Interviewer: The target is an HTH LytTR-type domain-containing protein from Emticicia: MKTLYLTRRQQIEVNDIMYLQSESNYTLIHTINQAKTVASQTLHIIHSSINYDNFVRISRSYILNIEHISAYSLENNKLTLKLSNGEKFTASRRRVKNCLDQIEIAQKRNSLDS

The starting design is a 94-residue minibinder: DERRELRRAKRKLRRELNKLADEIFEEATRLAQLPKDKAELAKRYLKRIDKEIDKVEAKFLGSAGTPIGRALLRMVRRFRKVFKRLARLIFAEQ

The predicted pose of the binder on its target:
Amino acid sequence: MKTLYLTRRQQIEVNDIMYLQSESNYTLIHTINQAKTVASQTLHIIHSSINYDNFVRISRSYILNIEHISAYSLENNKLTLKLSNGEKFTASRRRVKNCLDQIEIAQKRNSLDS
Amino acid sequence: DERRELRRAKRKLRRELNKLADEIFEEATRLAQLPKDKAELAKRYLKRIDKEIDKVEAKFLGSAGTPIGRALLRMVRRFRKVFKRLARLIFAEQ
Repeated sequence: MKTLYLTRRQQIEVNDIMYLQSESNYTLIHTINQAKTVASQTLHIIHSSINYDNFVRISRSYILNIEHISAYSLENNKLTLKLSNGEKFTASRRRVKNCLDQIEIAQKRNSLDS
Repeated sequence: DERRELRRAKRKLRRELNKLADEIFEEATRLAQLPKDKAELAKRYLKRIDKEIDKVEAKFLGSAGTPIGRALLRMVRRFRKVFKRLARLIFAEQ
């Protein structure tokens, strides 16, 4: 069980994180219970504090938790992703290959752990 | 020199704003989880937080005639804009 510590009184279970959203010098953390929390740390710093294998940066502004990706499709080099809560995202074009590679690595790891 | 002093002043203010942000956003997250009307909660919360940011801004109004004072005031005003945007996102319905 992995925990992201934000302050002395604020902590979040990493698997409860659906996605991270950059907002200036802050990171908006979206969780599975629809609660939203703001960290006074940049997206890069938060990403370094959690397991890279389970999270993929899809654009300048967004990092998604691979555990919560319910569907994705690639058409004309446009990668769209849907989370289990129904929210949809589009990866930046230059990140498409890395996104697919990271998702496939995470999916392989999960099936081997069976 | 003046550049070094400005950088030092900015770092001090950034630390104060980040401490305020941690307290503000922790409370905003708690209030957003209450079963009350979220739009009304957001209005009241934004008004209260504007007052808290006014207190921080007031620390620098006396030096607004200097380049360092103006730079620090711009930082506080940018913080207010970012805070209002983030608070509205926290209170938004899914």

How does it sit?

Designer: Its first and third helices lie against the target's strands and nearby loops. Binder N18, A21, F79, V82 and L86 gather around target Y26, while binder F25, L86 and I90 cover target V38. All structures and outcomes here are computed predictions, not measurements.

Interviewer: Each step is compared with the incumbent, the best design so far. Do N18Q and A21Y, in helix 1, reduce affinity?

Designer: Yes, predicted affinity falls sharply. N18 hydrogen-bonds to target Y26 and touches target S40, and A21 rests against that same tyrosine. The variant cannot be placed reliably, so crowding by the larger side chains is only an inference.

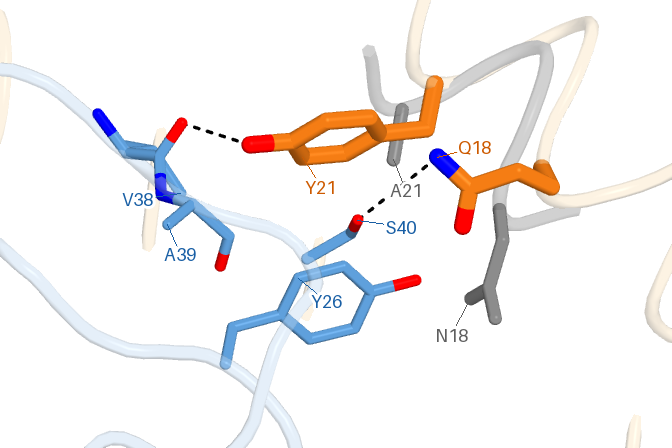
N18Q and A21Y beside target Y26, V38 and S40, with old side chains gray, new ones orange and target residues blue. Here and below, any dashes link polar atoms that lie close in one sampled model; the text follows the consensus of the predictions, so the two can differ.

Interviewer: How does L86G, in helix 3, fare?

Designer: Far worse, by prediction. Leucine lies against target E23, Y26 and V38, and with glycine no dependable binding arrangement emerges. Glycine probably leaves a hole and may also loosen the helix.

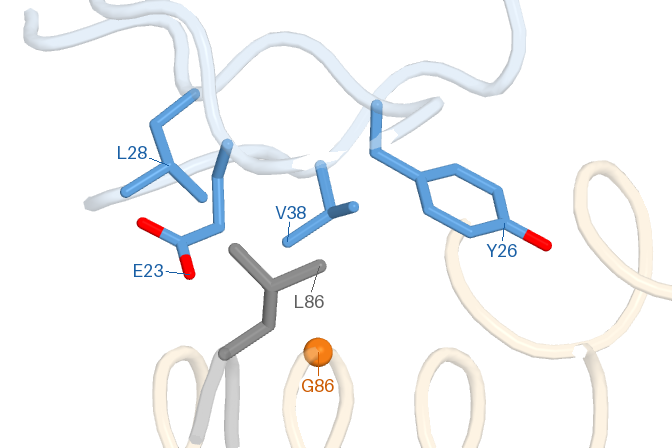
L86G with target E23, Y26, L28 and V38.

Interviewer: Is L89Y, a turn further along, neutral for binding?

Designer: No, it is predicted to be detrimental. L89 touches target L28 and makes a backbone hydrogen bond to target K36. Tyrosine keeps the first contact, reaches target K36 and V38 and hydrogen-bonds to target H30, but loses the backbone bond, which may matter more.

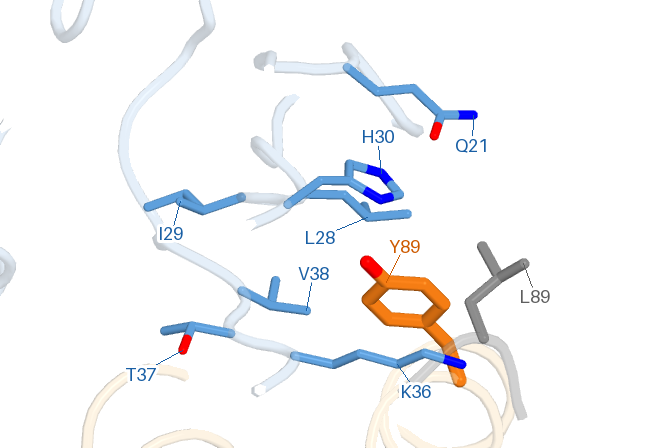
L89Y among target L28, H30, K36 and V38.

Interviewer: Are N18T and D22R together favourable or unfavourable?

Designer: Strongly unfavourable, as modelled. In helix 1, N18 hydrogen-bonds to target Y26, and D22 bonds to target S40 while touching target T7. The variant has no trustworthy placement. Changing reach and charge could disrupt those bonds, but neither replacement can be blamed alone.

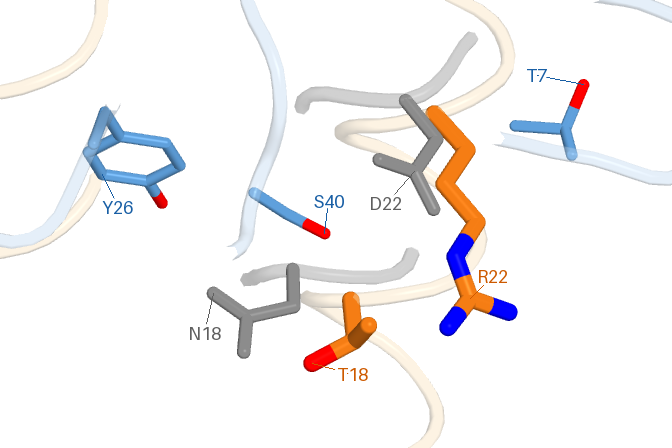
N18T and D22R near target T7, Y26 and S40.

Interviewer: Do T29Y and Q94K weaken binding?

Designer: No, they greatly strengthen predicted binding, and both enter the incumbent. In helix 1, position 29 trades a hydrogen bond to the backbone of target K36 for packing along target A35, K36 and T37. At the binder's tail, position 94 largely lets go of target Q34. Binder N18 and F83 also gain packing against target Y26, while binder I90 leaves target V38. The credit belongs to the pair.

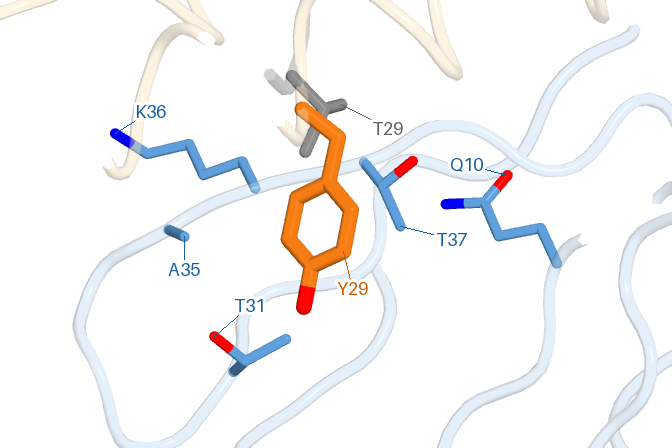
T29Y alongside target A35, K36 and T37.

Interviewer: How does L89Y fare on this new incumbent?

Designer: Far worse in the prediction. Here leucine touches target E23 and L28 and retains its backbone bond to target K36, whereas the tyrosine variant finds no convincing fit. The ring seems too bulky in either background.

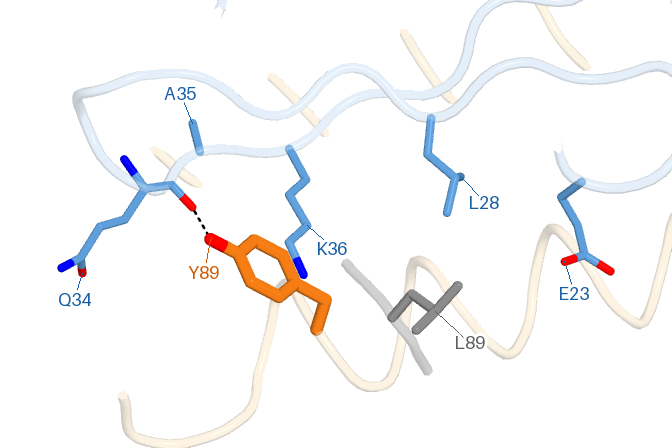
L89Y with target E23, L28 and K36.

Interviewer: Is combining L17I and F25Y, in helix 1, neutral?

Designer: No, it is expected to be highly detrimental. L17 only grazes target Y26, F25 covers target V38, and the variant's position is too uncertain to assign contacts. A hydroxyl may be unwelcome beside valine, and isoleucine suits helices less than leucine, but their effects aren't separated.

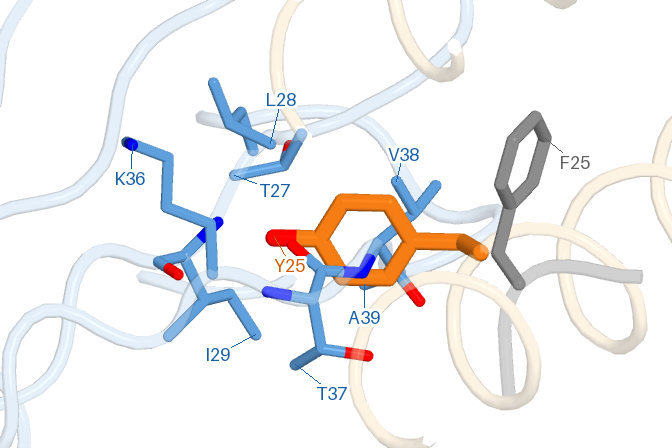
F25Y, with the variant laid onto the earlier design's pose, near target L28, T37 and V38.

Interviewer: Is F79D, in helix 3, favourable or unfavourable?

Designer: Favourable, as computed, and it joins the incumbent. Phenylalanine simply leans on target Y26, while aspartate touches it and adds a hydrogen bond. Binder R14 also gains a bond to that tyrosine and contact with target N25, although binder N18 and L89 lose some packing. Polar partners plausibly suit the tyrosine's hydroxyl.

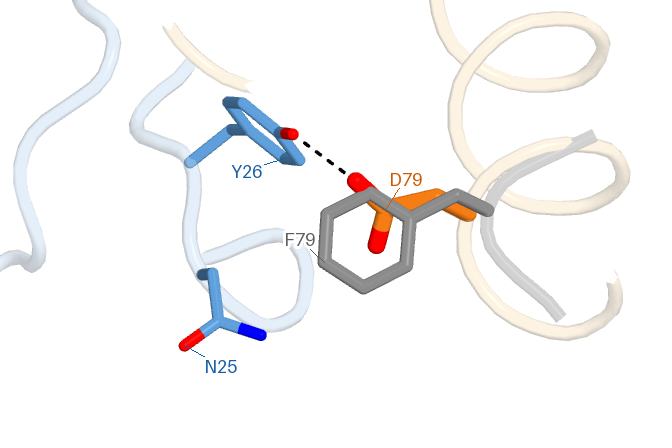
F79D beside target N25 and Y26.

Interviewer: Does L86Y reduce affinity?

Designer: Yes, modelled affinity drops steeply. Tyrosine keeps leucine's contacts with target E23, Y26 and V38 and bonds to that glutamate's backbone, but loses target L28. Binder L89 also loses its hold on target L28 and K36, and binder V82 leaves target S24. The ring appears to pry its neighbours away.

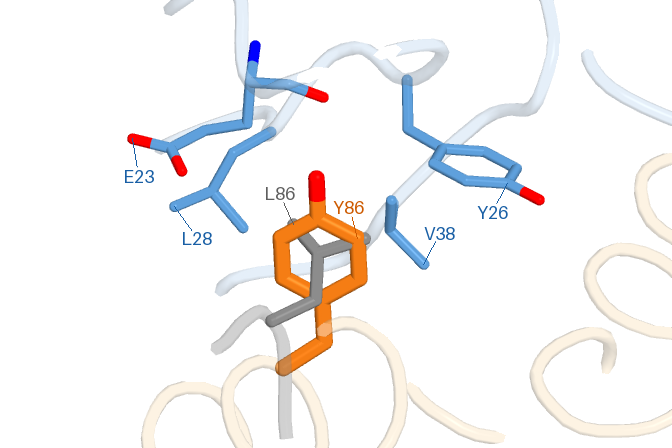
L86Y among target E23, Y26, L28 and V38.

Interviewer: How does Y29A compare with the incumbent?

Designer: It is predicted to fare about equally, so Y29 stays. Tyrosine spans target A35, K36 and T37, whereas alanine scarcely reaches the latter two. The ring therefore looks dispensable. The earlier gain might reflect removing threonine, a poorer helix former, or adding K94; the contacts don't settle it.

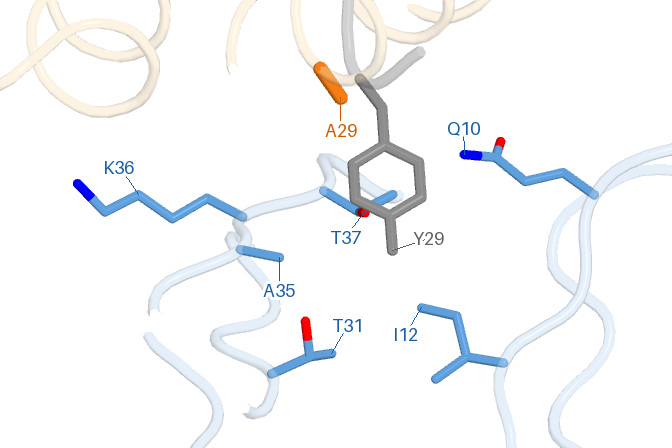
Y29A alongside target A35, K36 and T37.

Interviewer: Is R85K, in helix 3, a neutral replacement?

Designer: Yes, neutral by prediction, and R85 remains. Both side chains lie against target E23 and form a salt bridge with it, suggesting that either positive group serves.

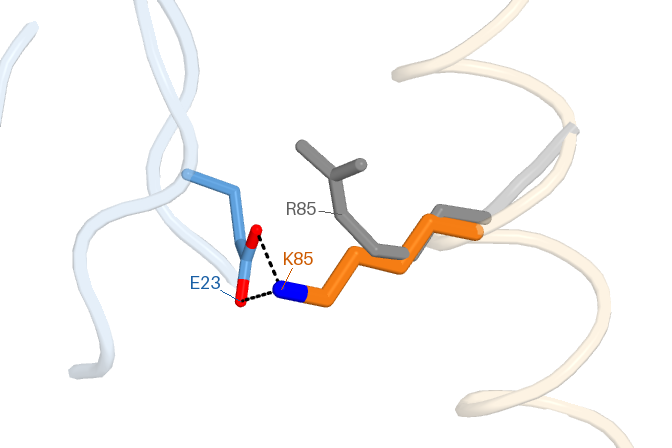
R85K beside target E23.

Interviewer: Are D79R and L86F favourable or unfavourable?

Designer: Unfavourable, as modelled. Arginine preserves aspartate's packing and hydrogen bond with target Y26, but binder R14 loses target N25 and Y26, perhaps through repulsion between the arginines. Phenylalanine at 86 gives up target L28, as tyrosine does. Either replacement could be responsible.

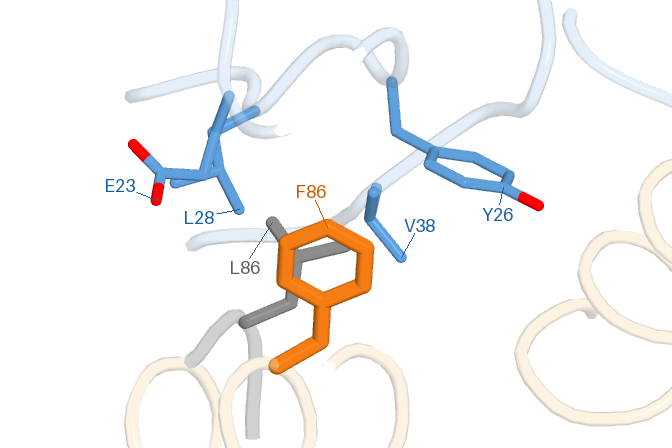
L86F with target E23, Y26, L28 and V38.

Interviewer: Does L17E lower affinity?

Designer: No, expected affinity is about unchanged, and L17 is kept. Both side chains merely brush target Y26, which may explain the tolerance. Binder D79 and V82 lose contact with that tyrosine, while binder N18 gains packing there and a backbone bond to target S40, possibly compensating.

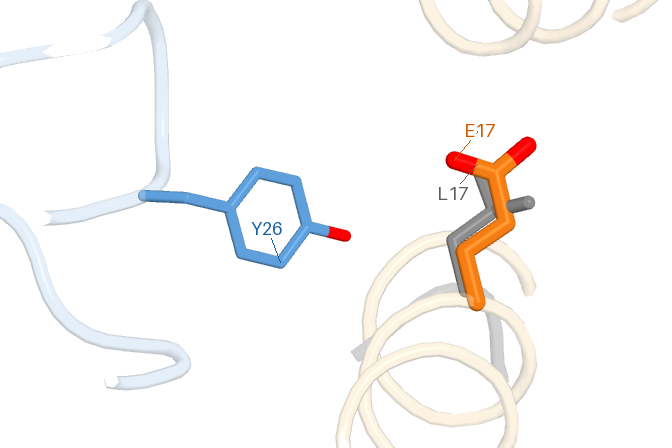
L17E near target Y26.

Interviewer: How do L17I and I90R fare together?

Designer: Far worse, as computed. Position 17 still hardly meets the target. In helix 3, arginine retains I90's contact with target K36 and adds a bond to its backbone, but binder Q33 loses target A35 and binder L86 loses target L28. Positive charge beside lysine may be costly, though this step doesn't isolate it.

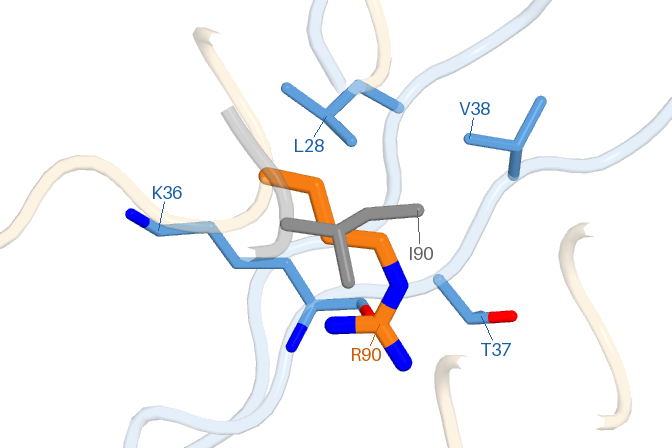
I90R among target L28, K36, T37 and V38.

Interviewer: Is pairing N18D with Y29R neutral?

Designer: No, it is very detrimental to predicted binding. Aspartate keeps asparagine's contacts with target Y26 and S40, while arginine touches target A35 but loses target K36 and T37. Since alanine is tolerated at 29, lost packing alone seems insufficient, and either new charge may contribute.

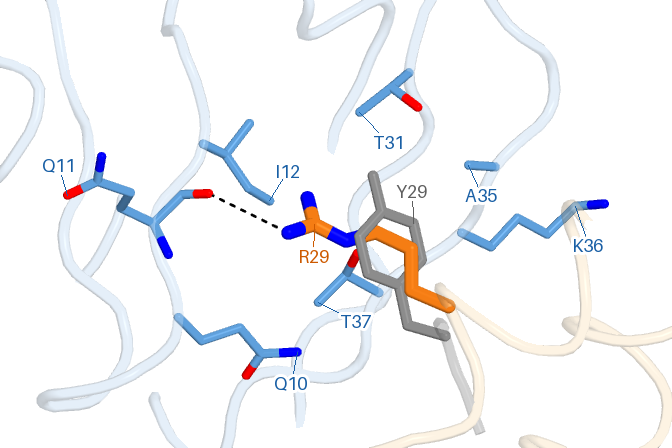
Y29R beside target A35, K36 and T37.

Interviewer: Are E26Y and I90D favourable or unfavourable?

Designer: Strongly unfavourable in the prediction. Position 26, in helix 1, touches target Q10 either way. Aspartate at 90 all but loses isoleucine's contact with target K36, and binder Q33 and L86 again lose target A35 and L28, respectively. A carboxylate may be ill suited near target L28 and V38, though E26Y could share the blame.

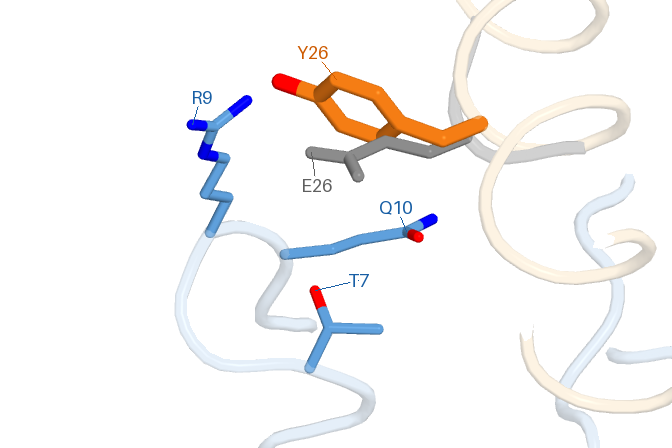
E26Y near target T7, R9 and Q10.

Interviewer: Which design comes out best overall?

Designer: The one carrying T29Y, F79D and Q94K, predicted to bind far better than the start: DERRELRRAKRKLRRELNKLADEIFEEAYRLAQLPKDKAELAKRYLKRIDKEIDKVEAKFLGSAGTPIGRALLRMVRRDRKVFKRLARLIFAEK

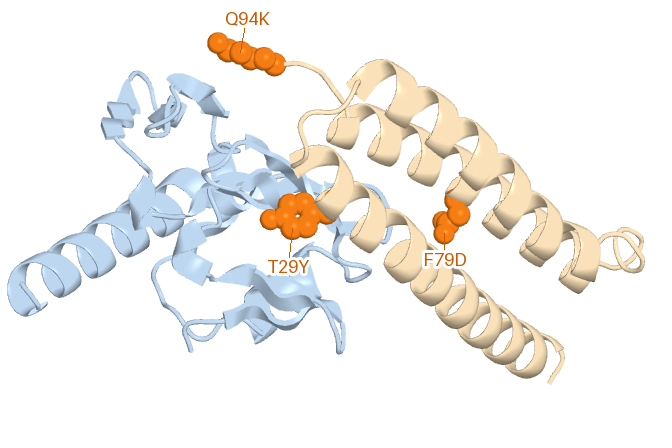
The whole final complex, with the target pale blue, the binder pale orange and the side chains of T29Y, F79D and Q94K as orange spheres.

Interviewer: What does this target want from a binder?

Designer: The predictions favor closely fitted hydrophobic side chains over target L28 and V38 and beside target K36. That most clearly means leucine at binder 86 and 89, with F25 and I90 supported only by paired replacements. Around target Y26, they favor hydrogen-bonding partners, binder R14, N18 and D79, beside a small A21. Binder D22 supplies a bond to target S40, and either arginine or lysine at 85 pairs with target E23. Binder position 29 accepts tyrosine or alanine, and 17 accepts leucine or glutamate.

They disfavor glycine or tyrosine at binder 86, tyrosine at 89 and, less certainly, phenylalanine at 86, charge at 90 or changes at 18. An extra hydrogen bond does not appear to repay disturbing the fit of the two leucines.